Supplementary Note: Replacements in a nanobody against subunit B of a bacterial NADP-reducing hydrogenase

The site treated here sets a mixed chemical problem. One side of it is a helix whose exposed face alternates greasy side chains with charged ones, both basic and acidic. The other is a neighboring strand that offers hydrophobic side chains, then polar ones, along with backbone groups able to hydrogen bond. A binder must cover the greasy part without stranding the polar and charged groups beside it. The target is subunit B of the NADP-reducing hydrogenase from Bacillota, possibly one domain of it, and the binder is a nanobody. Calculation alone decides whether a replacement is said to strengthen, weaken or preserve binding, and the structures are likewise computed, not measured.

Target sequence: MRTLEDLNKLRDKLQAEISIRERKQEITVNVSMGTCGIAAGARETMKTLIEEISSKNIKDIALTQTGCLGACQQEPLVQIQKGGEKVTYINVDQEKARQIVNRHLLEGKVIEQWTKPEE
Starting nanobody sequence: EVQLQASGGGFVQPGGSLRLSCAASGYSVSVFSIGWFRQAPGKEREFVSAINARDPSETYYADSVKGRFTISRDNSKNTVYLQMNSLRAEDTATYYCAPAAYFDGDEPDFFEEYWGQGTQVTVSS

Structure prediction before any mutation:
Amino acid sequence: MRTLEDLNKLRDKLQAEISIRERKQEITVNVSMGTCGIAAGARETMKTLIEEISSKNIKDIALTQTGCLGACQQEPLVQIQKGGEKVTYINVDQEKARQIVNRHLLEGKVIEQWTKPEE
Amino acid sequence: EVQLQASGGGFVQPGGSLRLSCAASGYSVSVFSIGWFRQAPGKEREFVSAINARDPSETYYADSVKGRFTISRDNSKNTVYLQMNSLRAEDTATYYCAPAAYFDGDEPDFFEEYWGQGTQVTVSS
Repeated sequence: MRTLEDLNKLRDKLQAEISIRERKQEITVNVSMGTCGIAAGARETMKTLIEEISSKNIKDIALTQTGCLGACQQEPLVQIQKGGEKVTYINVDQEKARQIVNRHLLEGKVIEQWTKPEE
Repeated sequence: EVQLQASGGGFVQPGGSLRLSCAASGYSVSVFSIGWFRQAPGKEREFVSAINARDPSETYYADSVKGRFTISRDNSKNTVYLQMNSLRAEDTATYYCAPAAYFDGDEPDFFEEYWGQGTQVTVSS
């Protein structure tokens, strides 16, 4: 044991590991980054998600990407999956990405007006 | 601010080994997948390896490095490692780490906006 700071870091790490093991499901955030998505700004959307999730210190989320999901006019698509449920947002620009992080990821509130209807 | 810093490069003879480190600040290595790429002078960037954010057993390697390189993660140090064994002259490059977006069936995409200076690996007799 080298310092009080080292002990505090160990305590915080153990508490985080316990929280992860107690969660039933991790959240996956997936961005459509095929050719249509990239042309519609999906890299900027992904960049905004990376920065917002990091600055808010959000944990227990996995950020991923996919190729084209077949709906070019609705891209960029952002899908939030938790357990067996999936919510897909359409036309997600940088501002929508920030709101999805703050409302859906942090507060658990789906932003219904931006969701893709089931088809 | 998100920043990834690669280190651990050096000069090594063919057949030798090096371990590179990717230390993250402002970024948890367990939230976003991290990957390595490399670039030799006059060549395009080349994917090397990536490790999945939530499942560190889910790893990816370029064919040119399979069996020789191993990617791993230590969450307690917020660091990703690349163990490079059986090094060859063609492995000479500057190595960078960056957040990587993962999707099934394809190589991870990299977000070069977040890497710092790379680390030089030189393999020469």

Residues are numbered sequentially along each chain. On the target, the helix supplies Arg43, Met46, Lys47, Ile50, Glu51 and Ile53, and the strand runs from Ile61 to Thr66. In the starting design, CDR1 of the nanobody pairs the backbone of Val31 with that of target Leu63, and Phe32 packs against target Ile50 and Leu63. In CDR2, Arg54 forms a salt bridge with target Glu26. In CDR3, Asp109, Glu112 and Glu113 surround target Arg43, Phe111 covers Met46 and Ile50, and Tyr114 hydrogen bonds to Glu51. This design is the first parent.

The first design carries one CDR1 replacement, phenylalanine 32 to tyrosine. Computed binding stays about level, and the parent is kept. The new ring still packs on target Ile50 and Leu63, reaches Met46 and Gln65 as well, and hydrogen bonds to Gln65. Perhaps the added polar contact is offset by the cost of taking water from the hydroxyl.

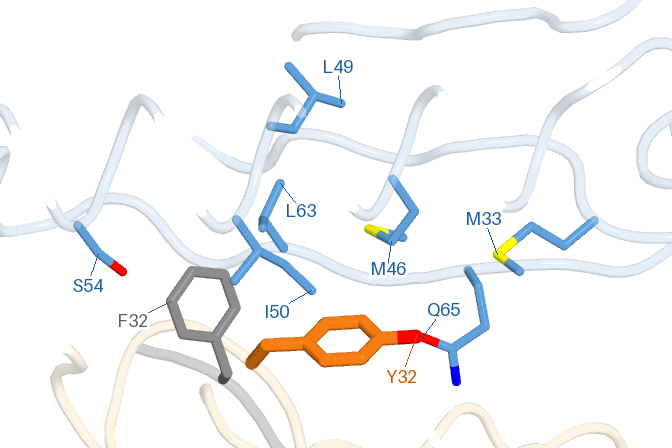
Close-up of phenylalanine 32 to tyrosine near target Met46, Ile50, Leu63 and Gln65, with the old side chain gray, the new one orange and the target's residues blue. Dashes in these pictures mark polar contacts in a single prediction; the text counts only contacts that most of the models share.

The next design makes three CDR3 replacements in the same parent: alanine 101 to valine, aspartate 109 to leucine and phenylalanine 111 to leucine. It is predicted to bind worse, and the parent stays. In the parent, Ala101 packs on target Gln65, Asp109 pairs with Arg43, and Phe111 lies over Arg43, Met46 and Ile50. The variant's own placement is uncertain, so its new contacts cannot be read. Losing a negative charge opposite Arg43 may contribute, but the three changes are not separated.

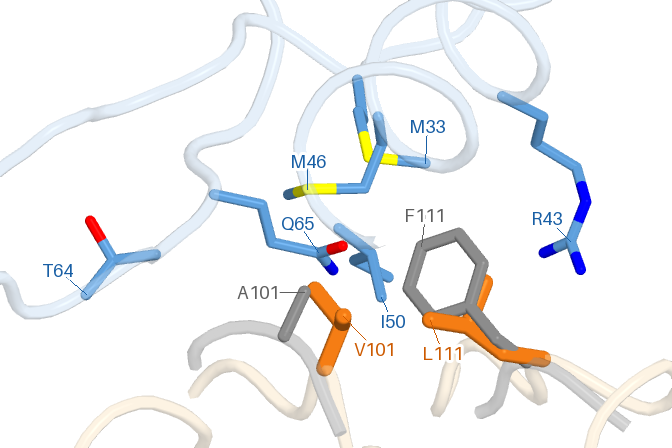
Close-up of phenylalanine 111 to leucine and alanine 101 to valine, laid onto the earlier design's pose, near target Arg43, Met46, Ile50 and Gln65.

Valine 31 to phenylalanine comes next, again in CDR1. The predicted effect is neutral, and the parent is unchanged. Val31 contributes only its backbone pairing with target Leu63. Phe31 keeps that pairing and packs on Ile50, Ile53, Ile61 and Leu63, but the pose shifts and neighboring Phe32 loses its contact with Ile50. One hydrophobic contact may simply be traded for another.

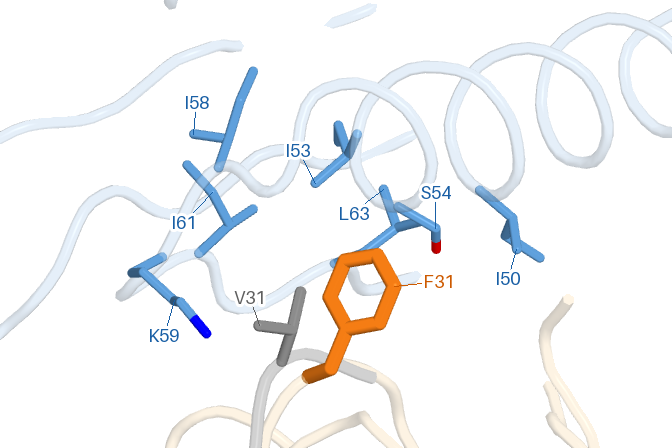
Close-up of valine 31 to phenylalanine near target Ile50, Ile53, Ile61 and Leu63.

Three adjacent CDR1 replacements follow together: valine 31 to leucine, phenylalanine 32 to tyrosine and serine 33 to asparagine. This design ranks far better by computation and becomes the parent. Leu31 keeps the backbone pairing and adds packing on target Ile53, Ile61 and Leu63. Tyr32 packs on Met46, Ile50, Leu63, Thr64 and Gln65 and hydrogen bonds to Gln65, while Asn33 makes only slight contact with Gln65. The backbone of Gly26 also gains a hydrogen bond to Ser54. Since tyrosine 32 alone left the prediction about level, the gain seems to need leucine 31, asparagine 33 or the combination; which one is not resolved.

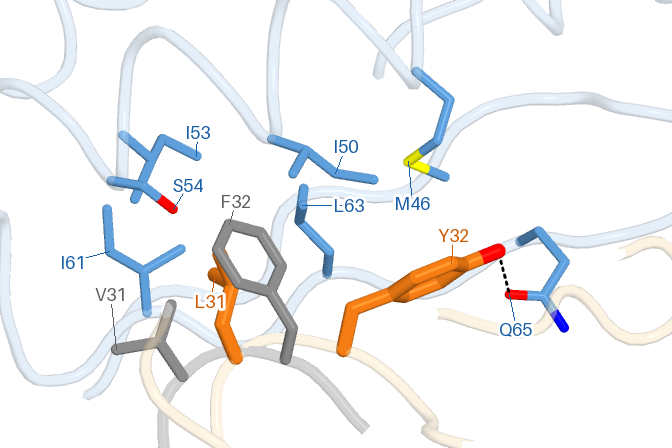
Close-up of phenylalanine 32 to tyrosine and valine 31 to leucine near target Met46, Ile50, Ile53, Ile61, Leu63 and Gln65.

In this new parent, tyrosine 32 is replaced by arginine. Computed binding goes down by a large margin, and the parent stays. Tyr32 sits among target Met46, Ile50, Leu63, Thr64 and Gln65; no trustworthy placement emerges for Arg32. A likely reason is that a positive charge is poorly suited to a largely hydrophobic pocket.

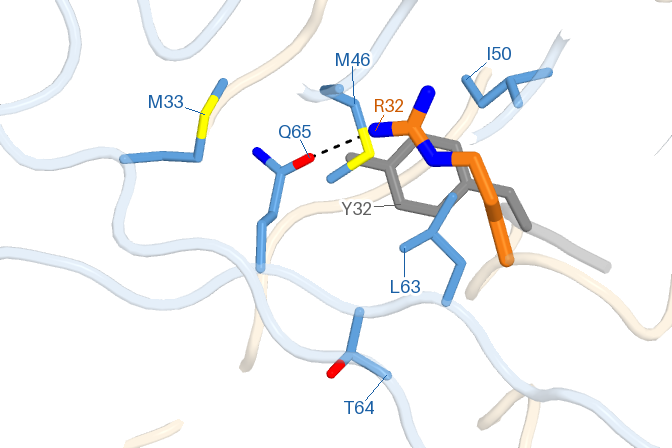
Close-up of tyrosine 32 to arginine near target Met46, Ile50, Leu63, Thr64 and Gln65.

Leucine 31 to phenylalanine is the next replacement. It ranks worse in the calculation, so leucine remains in the parent. Phe31 keeps the backbone pairing with target Leu63 and all of leucine's packing, and adds Ile50; Phe111 gains a contact with Ile50 too. The contacts therefore do not explain the loss.

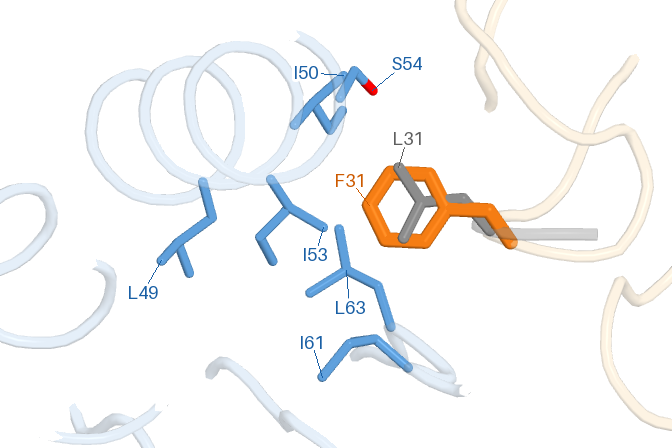
Close-up of leucine 31 to phenylalanine near target Ile50, Ile53, Ile61 and Leu63.

In CDR3, tyrosine 102 is replaced by isoleucine. The predicted effect is positive, and isoleucine passes into the parent. Tyr102 makes only marginal contact with target Gln65, whereas the backbone of Ile102 hydrogen bonds to it. Tyr114 loses its packing on Ile50 in exchange. The large polar ring was perhaps doing little here, making a smaller aliphatic residue an inexpensive substitute.

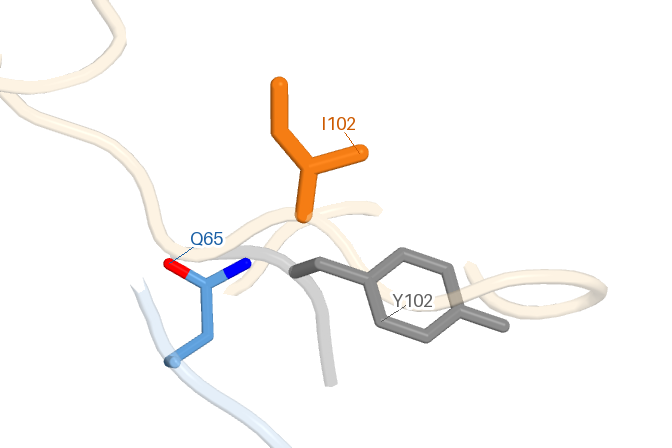
Close-up of tyrosine 102 to isoleucine near target Gln65.

Two replacements come next, isoleucine 34 to threonine in CDR1 and arginine 54 to leucine in CDR2. Together they are predicted to bind better, and both are carried forward. Arg54 forms a salt bridge with target Glu26, hydrogen bonds to Thr28 and packs on Ala62 and Thr64. Leu54 gives up the polar contacts but packs on Thr28, Ala62 and Thr64. Residue 34 has no steady target contact in either form, and the Gly26 hydrogen bond to Ser54 disappears. The salt bridge may repay little of the cost of stripping water from its charges, though the pair is not separated.

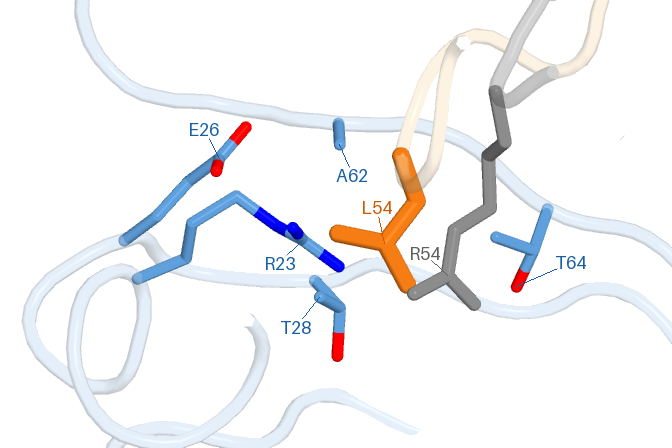
Close-up of arginine 54 to leucine near target Glu26, Thr28, Ala62 and Thr64.

Position 32 is revisited with tyrosine to leucine. This design ranks far worse computationally, and the parent keeps tyrosine. Leu32 still packs on target Ile50 and Leu63 but loses Met46, Thr64 and Gln65, including the hydrogen bond. Around it, Leu31 exchanges Ile53 and Leu63 for Ala62, and Tyr27 leaves Ile50; new backbone hydrogen bonds from Glu1 and Gly26 to Ser54 do not make up the difference. Leucine probably lacks both the size and the polar group that this pocket uses.

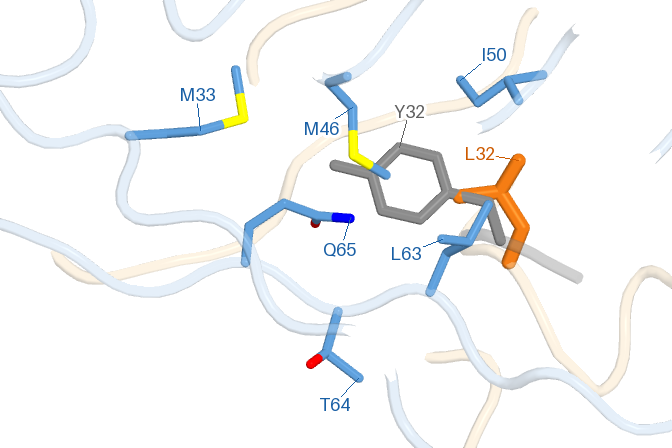
Close-up of tyrosine 32 to leucine near target Met46, Ile50, Leu63, Thr64 and Gln65.

Phenylalanine 111 to tyrosine, in CDR3, leaves the predicted affinity about where it was, and the parent is retained. Both rings pack on target Arg43, Met46 and Lys47, and Tyr114 gains a contact with Lys47. The added hydroxyl finds no hydrogen bond, which fits a neutral result.

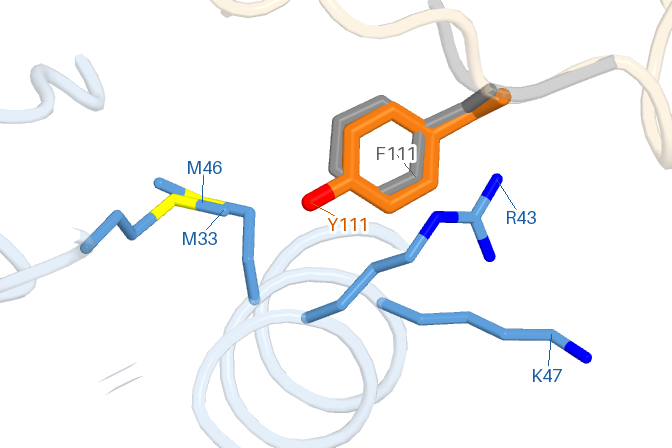
Close-up of phenylalanine 111 to tyrosine near target Arg43, Met46 and Lys47.

Phenylalanine 103 to leucine also sits in CDR3. Computed binding is essentially unchanged, and phenylalanine stays in the parent. Phe103 packs on target Met33, Gln65 and Thr66; Leu103 keeps the last two and loses Met33. That contact may be worth little, since both side chains are hydrophobic and cover most of the same surface.

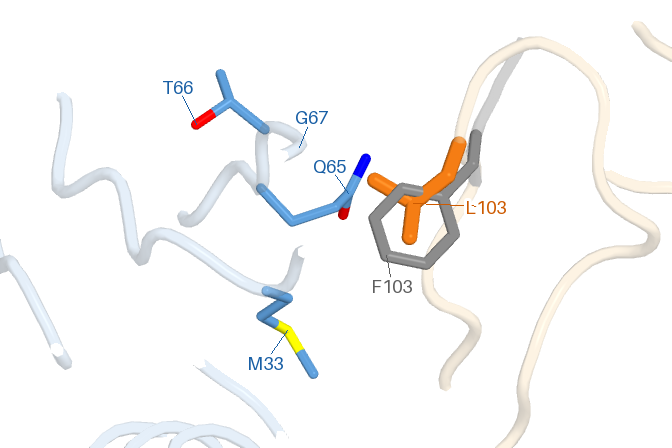
Close-up of phenylalanine 103 to leucine near target Met33, Gln65 and Thr66.

Aspartate 106 to glycine is tried farther along the loop. The prediction again barely moves, and the parent stands. Neither residue has a steady contact with the target, so an even result is unsurprising.

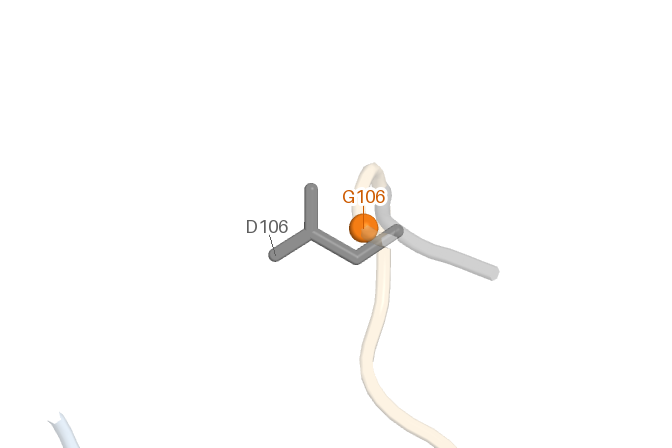
Close-up of aspartate 106 to glycine, with no target residue close enough to be drawn.

Leucine 31 to phenylalanine is now repeated in the current parent, which carries isoleucine 102, threonine 34 and leucine 54. It is predicted to bind worse, and leucine stays. Phe31 again preserves the pairing with target Leu63 and the packing on Ile53, Ile61 and Leu63 while adding Ile50. As before, the contacts give no reason for the loss.

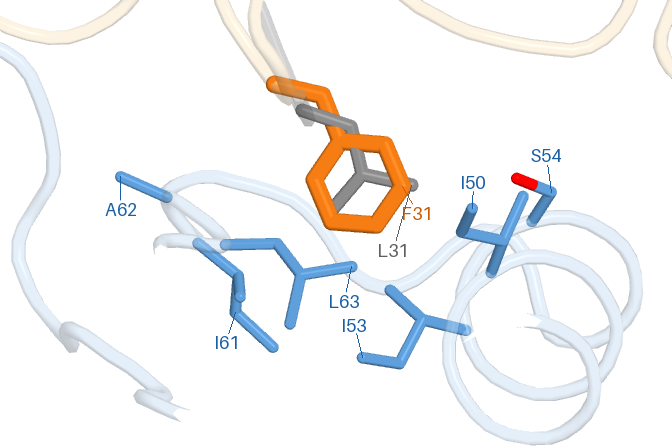
Close-up of leucine 31 to phenylalanine, in the later parent, near target Ile50, Ile53, Ile61 and Leu63.

Two CDR3 replacements are then combined, phenylalanine 103 to tyrosine and tyrosine 114 to asparagine. The predicted effect is strongly negative, and the parent is kept. The Tyr103 side chain hydrogen bonds to the backbone of target Met33 and packs on Met33 and Gln65, but loses Thr66. Asn114 loses both the packing and the hydrogen bond that Tyr114 makes with Glu51. Glu113 also drops its salt bridge with Arg43, while Pro99 gains Ile50 and Trp115 gains Lys47. The lost contacts with Glu51 and Arg43 probably matter, but the design does not assign blame to either replacement.

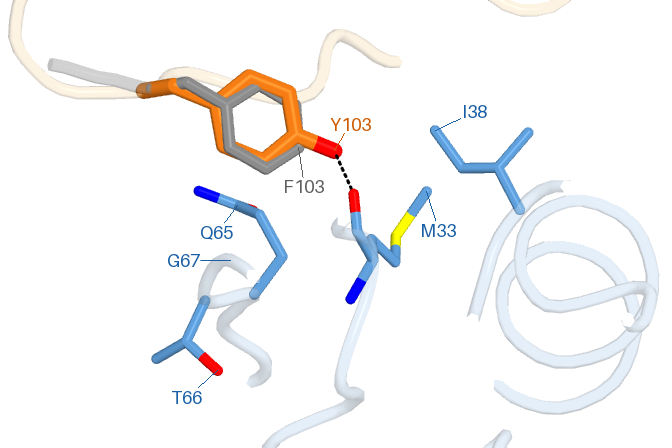
Close-up of phenylalanine 103 to tyrosine near target Met33, Gln65 and Thr66.

In CDR2, alanine 53 is replaced by valine. Computed binding goes up, and valine joins the parent. Ala53 has no steady target contact; Val53 grazes Ala62, Leu63 and Thr64, while Leu54 gives up Ala62. A slightly larger hydrophobic side chain may suit the strand's surface, although contacts this light explain the gain only in part.

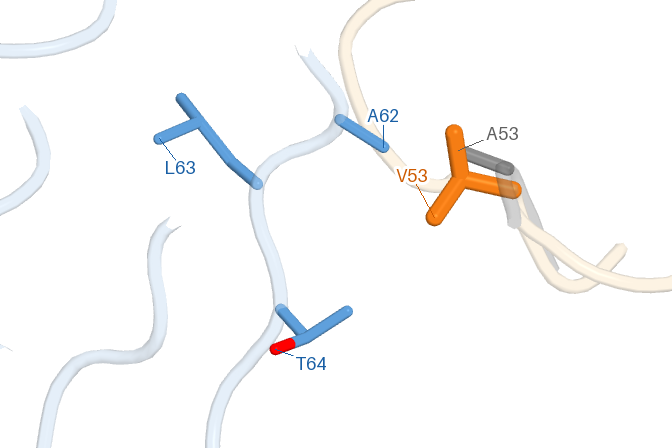
Close-up of alanine 53 to valine near target Ala62, Leu63 and Thr64.

The last design combines aspartate 109 to asparagine, phenylalanine 110 to tyrosine and tyrosine 114 to isoleucine, all in CDR3. It is predicted to bind far worse, so the parent stands. Asn109 hydrogen bonds to target Arg43, which Asp109 touches only lightly, and the backbone of residue 110 keeps its hydrogen bond to Arg43. Ile114, however, grazes Ile50 and loses the packing and hydrogen bond to Glu51. That polar loss is the clearest change in the contacts, though the three replacements are not tested apart.

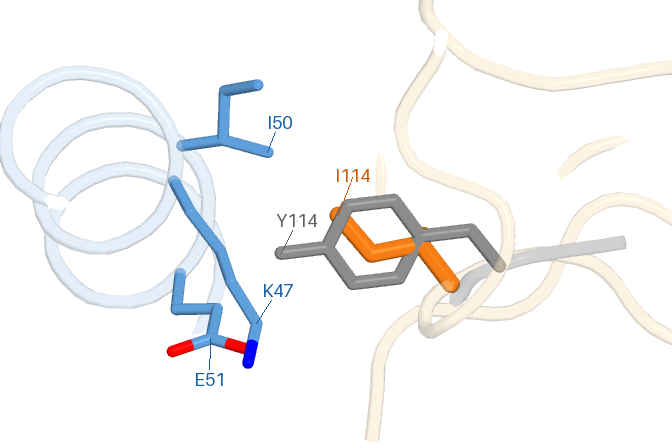
Close-up of tyrosine 114 to isoleucine near target Lys47, Ile50 and Glu51.

The best design overall is therefore the parent that carries valine 53. It differs from the start by leucine 31, tyrosine 32, asparagine 33, threonine 34, valine 53, leucine 54 and isoleucine 102, and is predicted to bind far better than the start.

Final nanobody sequence: EVQLQASGGGFVQPGGSLRLSCAASGYSVSLYNTGWFRQAPGKEREFVSAINVLDPSETYYADSVKGRFTISRDNSKNTVYLQMNSLRAEDTATYYCAPAAIFDGDEPDFFEEYWGQGTQVTVSS

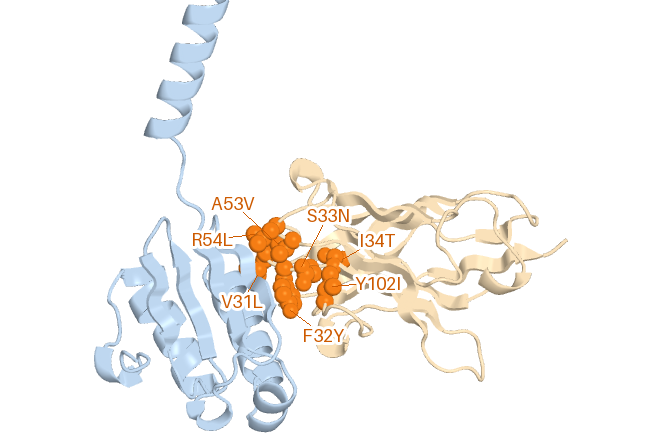
The whole final complex, with the target pale blue, the binder pale orange and the side chains that differ from the start shown as orange spheres.

For this target, the predictions favor a CDR1 that meets both the helix and the strand. Position 32 carries much of the interface and calls for tyrosine, which covers target Met46, Ile50 and Leu63 and hydrogen bonds to Gln65; arginine and leucine there both fare far worse. Position 31 favors leucine over phenylalanine once tyrosine 32 is present, for reasons the contacts do not show. Asparagine 33 hydrogen bonds to Gln65 in the final model, but its own share of the gain is unknown.

In CDR2, valine is favored over alanine at position 53, and leucine 54 appears in a better pair despite losing a salt bridge with Glu26. In CDR3, isoleucine is favored over tyrosine at position 102, while position 103 accepts phenylalanine or leucine and position 111 accepts phenylalanine or tyrosine about equally. Tyrosine 114 contacts Ile50 and Glu51, and both designs that replace it are predicted to be far worse, so keeping it is prudent even though it is never tested alone. Glu113, opposite Arg43 and Lys47, is worth preserving on charge grounds, though it is never replaced. What the predictions advise against most clearly is a charge, or a side chain too small to reach Gln65, at position 32.